# Antibody Edits at the Surface of a Nuclease-Domain Protein

The target is a Phage-Barnase-EndoU-ColicinE5/D-RelE like nuclease 2 domain-containing protein.

Target sequence: MIALSRNGITIRLPDERWEHIVERHTILADKQQFVLDTLSKPDRILAGNEGALMALRELEPDRWLVVVYREENEDGFVITAFPTRRINSLNRRQQLWP

Starting antibody Fv, numbered sequentially along each chain: VH: QVQLQESGPGLVKPSETLSLTCTVSGFSVTSNMQHWVRQAPGKGLEWLGVIIALGITNYNTPFTSRLTISVDTSKNQFSLKLSSVTAADTAVYYCARFGGFVIDHWGQGTLVTVSS VL: EIVLTQSPDFQSVTPKEKVTITCRASQSVKRALHWYQQKPDQSPKLLIKHASRLESGIPSRFSGSGSGTDFTLTINSLEAEDAATYYCQQLLEFPYTFGQGTKLEIK

Computed backbone of the complex, before any changes:
Amino acid sequence: MIALSRNGITIRLPDERWEHIVERHTILADKQQFVLDTLSKPDRILAGNEGALMALRELEPDRWLVVVYREENEDGFVITAFPTRRINSLNRRQQLWP
Amino acid sequence: QVQLQESGPGLVKPSETLSLTCTVSGFSVTSNMQHWVRQAPGKGLEWLGVIIALGITNYNTPFTSRLTISVDTSKNQFSLKLSSVTAADTAVYYCARFGGFVIDHWGQGTLVTVSS
Amino acid sequence: EIVLTQSPDFQSVTPKEKVTITCRASQSVKRALHWYQQKPDQSPKLLIKHASRLESGIPSRFSGSGSGTDFTLTINSLEAEDAATYYCQQLLEFPYTFGQGTKLEIK
Repeated sequence: MIALSRNGITIRLPDERWEHIVERHTILADKQQFVLDTLSKPDRILAGNEGALMALRELEPDRWLVVVYREENEDGFVITAFPTRRINSLNRRQQLWP
Repeated sequence: QVQLQESGPGLVKPSETLSLTCTVSGFSVTSNMQHWVRQAPGKGLEWLGVIIALGITNYNTPFTSRLTISVDTSKNQFSLKLSSVTAADTAVYYCARFGGFVIDHWGQGTLVTVSS
Repeated sequence: EIVLTQSPDFQSVTPKEKVTITCRASQSVKRALHWYQQKPDQSPKLLIKHASRLESGIPSRFSGSGSGTDFTLTINSLEAEDAATYYCQQLLEFPYTFGQGTKLEIK
């Protein structure tokens, strides 16, 4: 599975990685397309740890999907994804886009 | 260091195809997004279009029928073809790189004059 | 298509003055608004990114502010070398668009 990031880079989501995400966050089992859409059409992109990026998109009122990913020279990959209601901690991170 | 350089004919006859090449160095033409922008003499900047990963393009609305942007990965180049030109297409043409959520590097520009 | 309207089109300015240029978007561009300086016969140069972040190597007399639809570029103490044309650009969505430009000349 792939999506294009806001920087125009191909971001890979391998089936093995997706299975681990769903194992940890079963609410995401039927939301694979929403994870891909969060990469291509996020509400915001924040700085993650150690050069990772965090794409955010509202799932429902007061609940956000966070997709953590890395960009490399010609492609990138999803590290993890998780839902959260804790927007305050995310708001302290540097916003990179828009 | 990141560099972009436009090249191509400076004079094109009306009704013919304007063809320009951007040679890039310091990065791969297949990374990021690559743009063309032009500026008619004494006028403002006009975004023409972009080529991104997998050869996907997006063209500004007035140019969708005439513009082709393409990549040659073996030469680390991307190019612009604008068909059926008129005097209104006389401009300085810039290639540019989009990375880090901005257009961060520009070529020096090349003037193309459309004249009989 | 998102239209960007700059004001003023032209301003004659005196060195050491504070100069303010505005850019108004026809719909929200959030913070995806960037400012460029262009001197005669040169390519555009990025000054301010994401509405308010100063690009590396740009003098601190330049600053930007705003979000949504209303944006401002400020030059706090104008220098003669700042005579140029200034453009805003939105990078939120295709087609990307520029403002019409603001030309600053030294009085």

Every effect described here comes from comparing how predicted interfaces score, so both structures and outcomes are computed rather than measured.

## The light-chain edge and the CDR-H3 contact

The first design changes light-chain arginine 53 to threonine and scores level with the starting antibody, which remains the current lead. Arg53, in CDR-L2, only grazes target Gln94, Gln95 and Leu96, and the shorter threonine makes no lasting contact. The arginine apparently contributes little.

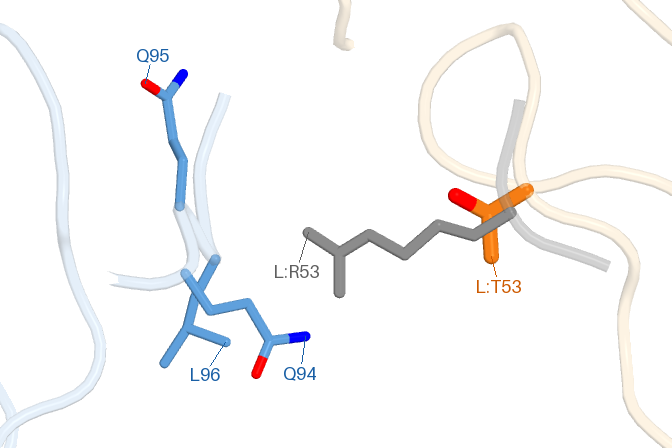
Light arginine 53 to threonine beside target Gln94, Gln95 and Leu96, with the old side chain gray, the new one orange and target residues blue. Dashes in these pictures mark polar contacts in a single prediction; the text follows the consensus of the predictions, so the two can differ.

The next design combines heavy threonine 30 to glutamate, heavy phenylalanine 101 to glutamine and light lysine 30 to proline. It is a far poorer predicted binder. In the current lead, heavy Phe101 of CDR-H3 nestles against target Arg6, Asn7, Ile45, Leu96 and Trp97, with a backbone hydrogen bond to Asn7. Heavy Thr30 hydrogen-bonds to target Glu74, and light Lys30 rests on target Pro98. The variant cannot be placed reliably. Losing the ring and bringing an acid near Glu74 are plausible causes, but neither is isolated.

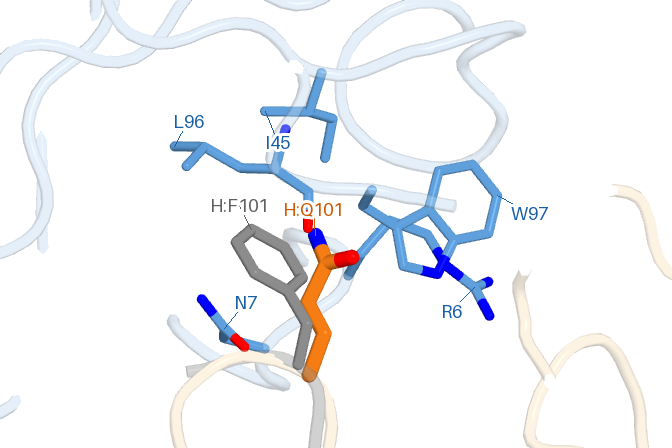
Heavy phenylalanine 101 to glutamine, overlaid on the earlier pose, with target Arg6, Asn7, Ile45, Leu96 and Trp97.

A set of heavy-chain edits, threonine 30 to aspartate, isoleucine 52 to leucine and phenylalanine 101 to threonine, scores far below the current lead. Ile52 originally brushes target Leu4, and the new contacts are unknown because the modelled complex is uncertain. Again an acid at position 30 accompanies the loss of the ring, so their effects cannot be separated.

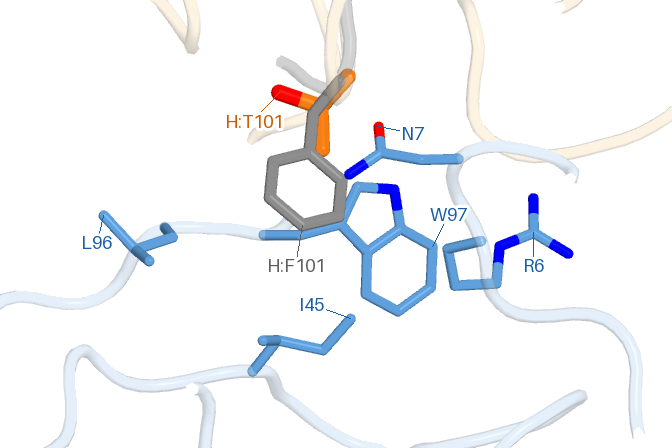
Heavy phenylalanine 101 to threonine, overlaid on the earlier pose, with target Arg6, Asn7, Ile45, Leu96 and Trp97.

## Heavy-chain loops facing target Glu74 and Asn7

Changing heavy serine 28 to phenylalanine is predicted to be tolerated, without gain, and is not retained. This CDR-H1 residue exchanges a hydrogen bond to target Glu74 for packing against the same residue, which suggests that the bond is replaceable.

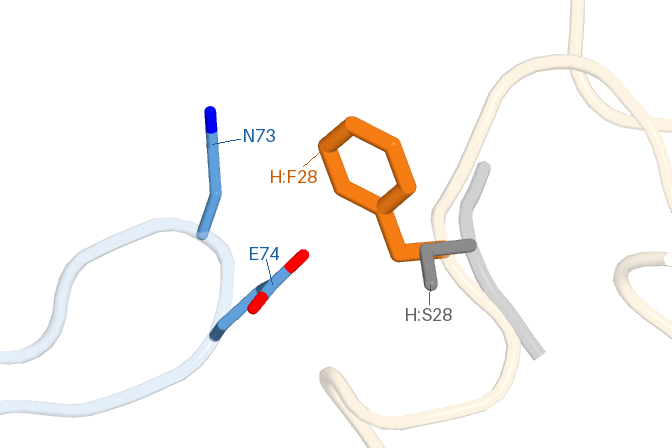
Heavy serine 28 to phenylalanine near target Asn73 and Glu74.

In CDR-H2, heavy alanine 53 to leucine is expected to reduce affinity. Alanine lies just within reach of target Leu4, Gly8 and Thr10, whereas leucine keeps only a faint contact with Thr10. The added hydrocarbon seems to find no surface against which to bury itself.

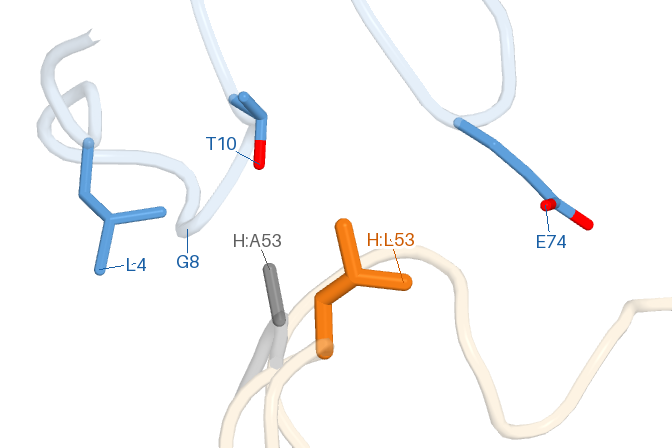
Heavy alanine 53 to leucine with target Leu4, Gly8, Thr10 and Glu74.

The design carrying heavy glycine 99 to isoleucine scores below the current lead. Either residue only skims target Asn7, and heavy Ser31 even gains packing against target Asn73, so the contacts do not explain the decline. A β-branched residue may restrict a CDR-H3 conformation that glycine allows.

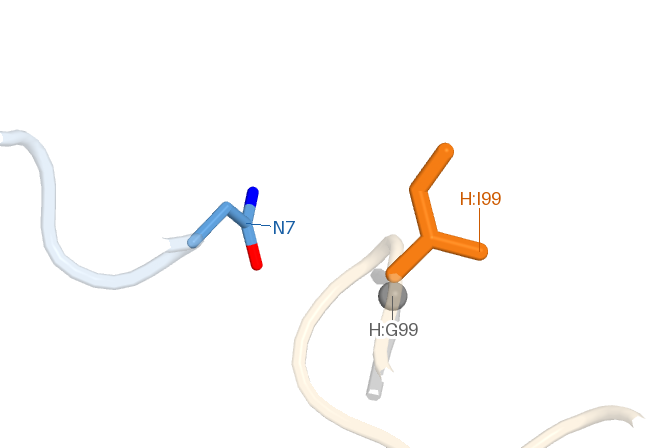
Heavy glycine 99 to isoleucine beside target Asn7.

## Around the target's Asn7 loop and Trp97

Heavy phenylalanine 101 to tryptophan, light lysine 30 to phenylalanine and light leucine 92 to tryptophan are together predicted to be severely damaging. In the current lead, light Leu92 of CDR-L3 lies against target Trp97 and makes a backbone hydrogen bond to target Arg6. No dependable binding mode emerges for the variant. The enlarged side chains may crowd the surface around Trp97 and Pro98, although no single edit can be blamed.

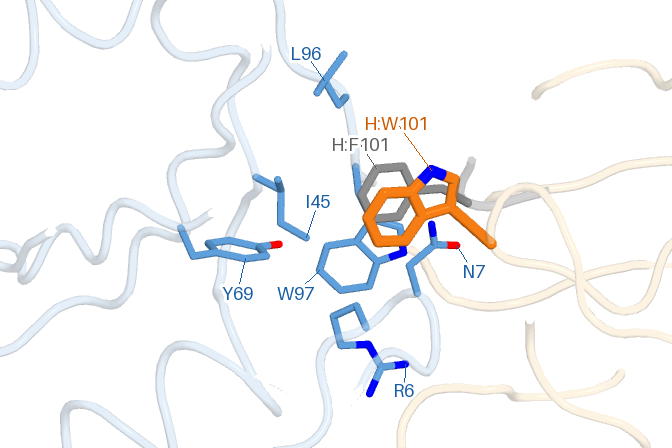
Heavy phenylalanine 101 to tryptophan among target Arg6, Asn7, Ile45, Tyr69, Leu96 and Trp97.

Heavy methionine 33 to tryptophan gives a much poorer predicted binder. Met33, in CDR-H1, fits against target Asn7 and Gly8, and with tryptophan the antibody's placement becomes uncertain. A slender, flexible side chain can probably follow this loop where a rigid indole cannot.

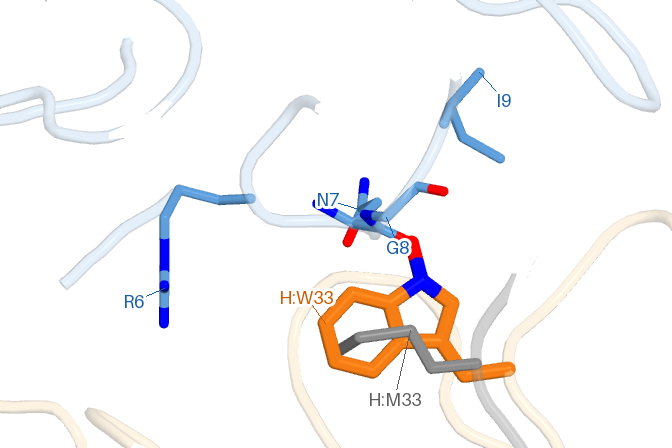
Heavy methionine 33 to tryptophan with target Arg6, Asn7, Gly8 and Ile9.

Changing heavy phenylalanine 101 to tyrosine is expected to enhance affinity, and this design becomes the current lead. Tyrosine preserves the packing against target Arg6, Asn7, Ile45, Leu96 and Trp97, along with the backbone hydrogen bond to Asn7. No new contact accounts for the gain. The hydroxyl may suit a partly polar site while the ring keeps its fit.

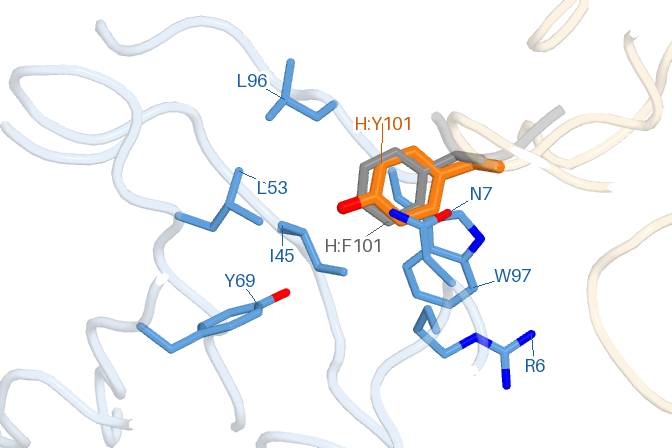
Heavy phenylalanine 101 to tyrosine among target Arg6, Asn7, Ile45, Leu53, Tyr69, Leu96 and Trp97.

On this background, light leucine 92 to tyrosine scores below the current lead. The residue keeps its backbone bond to target Arg6 and its packing against Trp97, but other contacts shift. Light Lys30 leaves target Pro98 for a salt bridge with Asp43, and heavy Ser28 loses its bond to target Glu74. The larger ring may displace the antibody slightly, at a cost the salt bridge does not repay.

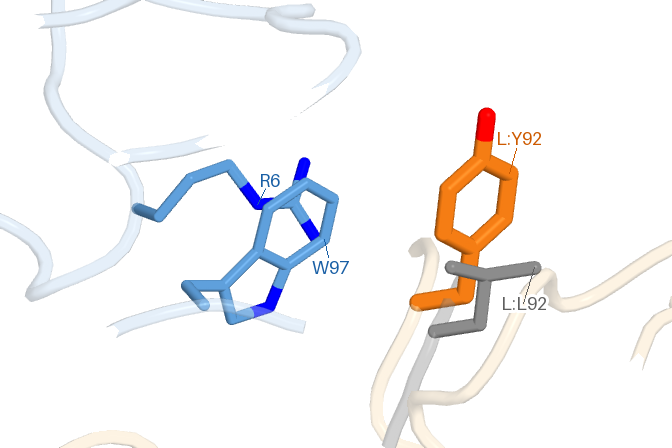
Light leucine 92 to tyrosine beside target Arg6 and Trp97.

## CDR-H1 and CDR-H2 along the target's Gly8 strand

Heavy alanine 53 to tryptophan is predicted to be damaging. Marginal contacts with target Leu4, Gly8 and Thr10 give way to an equally marginal one with Glu74. Heavy Thr30 now leans on that glutamate, while heavy Ser28 loses its hydrogen bond to it. As with leucine, hydrophobic bulk appears poorly matched to this position.

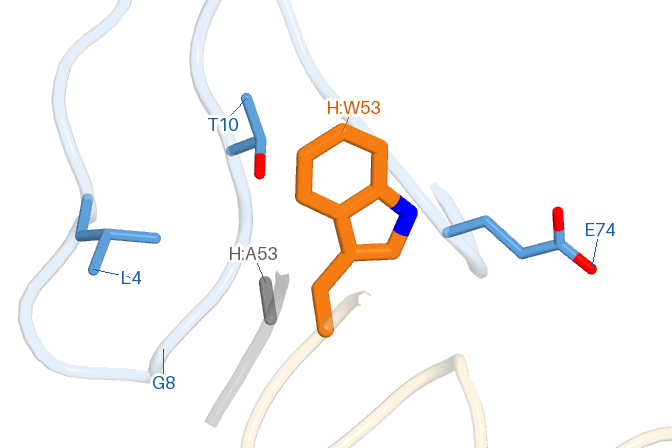
Heavy alanine 53 to tryptophan with target Leu4, Gly8, Thr10 and Glu74.

With heavy asparagine 32 to glycine, the design is a better predicted binder and takes over as the current lead. Asparagine sits at the fringe of target Asn7 and Asn73, and glycine at the fringe of Asn7, Gly8 and Ile9. Neighbouring heavy Ser31 gains a hydrogen bond to the backbone of target Asn73, suggesting that removing the side chain lets CDR-H1 settle closer.

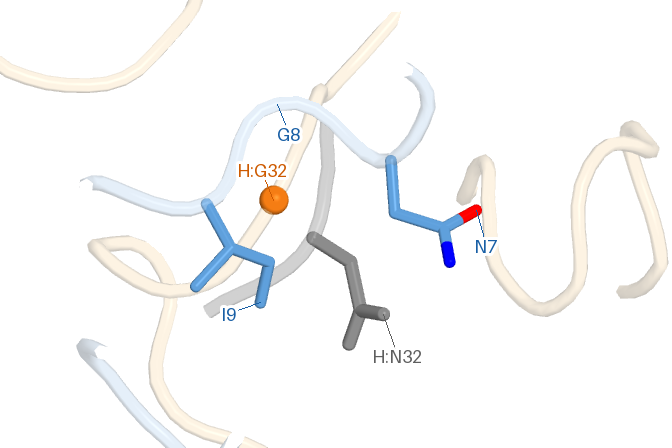
Heavy asparagine 32 to glycine near target Asn7, Gly8 and Ile9.

Heavy threonine 30 to serine is predicted to be neutral and is not carried forward. The hydrogen bond to target Glu74 fades to a glancing contact. Like the bond from heavy Ser28, it seems individually dispensable.

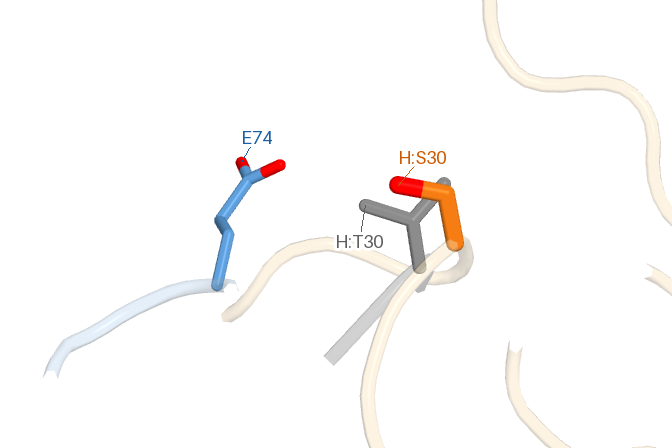
Heavy threonine 30 to serine beside target Glu74.

Changing heavy glycine 32 to tyrosine is expected to reduce affinity sharply. The ring makes only slight contact with target Asn7 and Gly8, and the faint contact with Ile9 disappears. Heavy Gly100 recovers a backbone hydrogen bond to Asn7 seen in the starting antibody. These changes hardly explain so large a loss, but the result fits a loop that benefits from glycine's small size or flexibility.

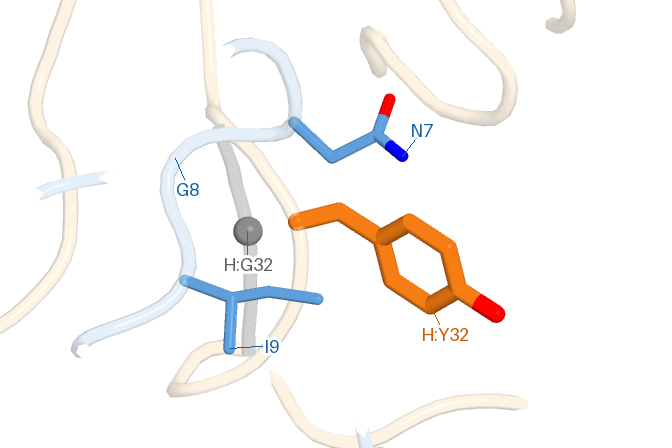
Heavy glycine 32 to tyrosine near target Asn7, Gly8 and Ile9.

## CDR-H3 and its neighbouring loops

A design combining heavy glycine 32 to serine, heavy tyrosine 101 to threonine and light histidine 50 to tyrosine scores far below the current lead. Light His50 previously lies at the margin of target Leu96 and Pro98, and the variant has no trustworthy orientation on the target. Loss of the extensively packed ring at heavy 101 is a likely contributor, though the other edits may share the cost.

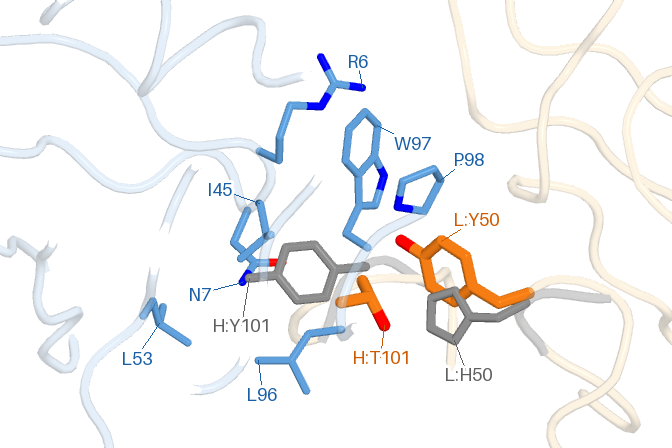
Heavy tyrosine 101 to threonine and light histidine 50 to tyrosine, overlaid on the earlier pose, with target Arg6, Asn7, Ile45, Leu53, Leu96, Trp97 and Pro98.

Heavy alanine 53 to glutamine, heavy glycine 100 to asparagine and light leucine 91 to asparagine are jointly predicted to be advantageous, and all pass into the current lead. Heavy Gln53 lies against target Ile9 and hydrogen-bonds to the Thr10 side chain and the backbones of Thr10 and Glu74. Its flexible amide can both donate and accept hydrogen bonds, which may be what leucine and tryptophan lack here.

Light Asn91 makes a backbone hydrogen bond to target Arg6, where leucine only brushed Arg6 and Trp97, and light Arg31 gains packing against target Pro98. Heavy Asn100, like the glycine before it, scarcely reaches target Asn7. The contacts point to heavy 53 and light 91, but no design separates their contributions.

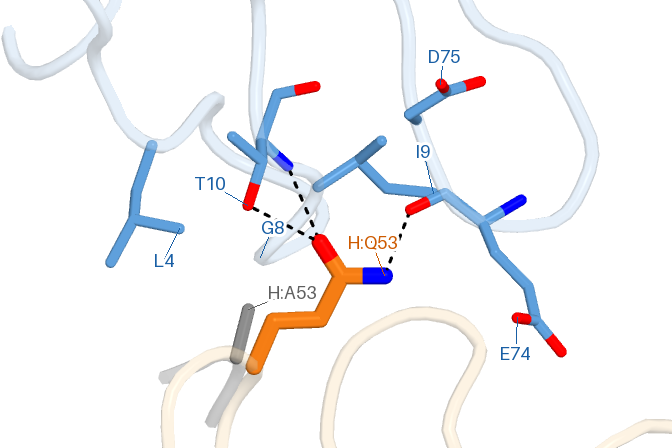
Heavy alanine 53 to glutamine with target Leu4, Gly8, Ile9, Thr10, Glu74 and Asp75.

Heavy tyrosine 101 to alanine yields a far poorer predicted binder. Alanine retains the backbone bond to target Asn7 and still meets Trp97, but packing against Arg6, Asn7, Ile45 and Leu96 is gone. Light Leu92 also loses its backbone bond to target Arg6, while heavy Ser28 gains packing against target Glu74. Because this edit stands alone, it gives the clearest evidence that the aromatic side chain supports the interface.

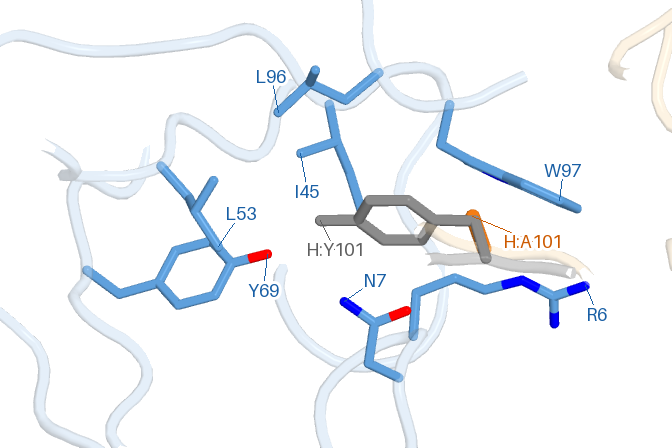
Heavy tyrosine 101 to alanine among target Arg6, Asn7, Ile45, Leu53, Tyr69, Leu96 and Trp97.

## The interface as a whole

The best design overall carries heavy Gly32, Gln53, Asn100 and Tyr101 with light Asn91. It is a far better predicted binder than the starting antibody, and its interface is modelled with confidence.

Final sequence: VH: QVQLQESGPGLVKPSETLSLTCTVSGFSVTSGMQHWVRQAPGKGLEWLGVIIQLGITNYNTPFTSRLTISVDTSKNQFSLKLSSVTAADTAVYYCARFGNYVIDHWGQGTLVTVSS VL: EIVLTQSPDFQSVTPKEKVTITCRASQSVKRALHWYQQKPDQSPKLLIKHASRLESGIPSRFSGSGSGTDFTLTINSLEAEDAATYYCQQNLEFPYTFGQGTKLEIK

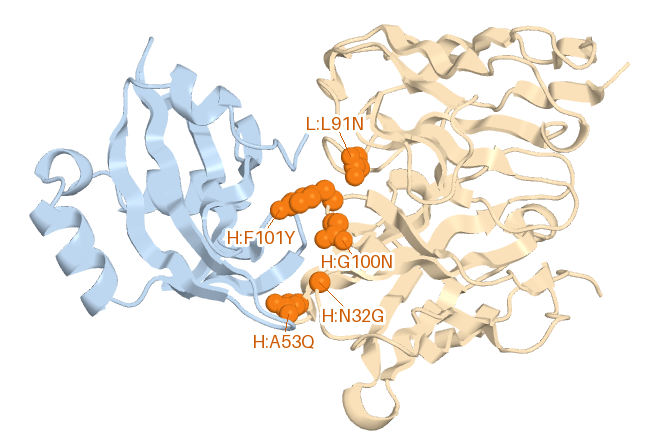
The final complex, with the target pale blue, the antibody pale orange and side chains that differ from the start as orange spheres.

The predictions favor a binder anchored by a single aromatic ring at heavy 101, preferably tyrosine, against target Arg6, Asn7, Ile45, Leu96 and Trp97. Heavy Met33, Ile52 and Phe98 supply further packing around target Leu4, Asn7 and Gly8. Glycine is preferred at heavy 32, and glutamine at heavy 53, tested only in combination, offers hydrogen bonds to target Thr10 and Glu74. On the light chain, Asn91 and Leu92 make backbone bonds to target Arg6, with leucine preferred over tyrosine at 92, while Lys30, Arg31 and His50 gather around target Pro98. Heavy 28, heavy 30 and light 53 each tolerate the single edit tried there.

The predictions disfavor removing the ring at heavy 101 and placing larger hydrophobic or aromatic side chains at heavy 32, 33, 53 or 99. Acids at heavy 30 and tryptophan at heavy 101 also warrant caution, although they appear only alongside other edits. Overall, they favor one well-fitted aromatic anchor surrounded by compact loops and well-placed polar groups.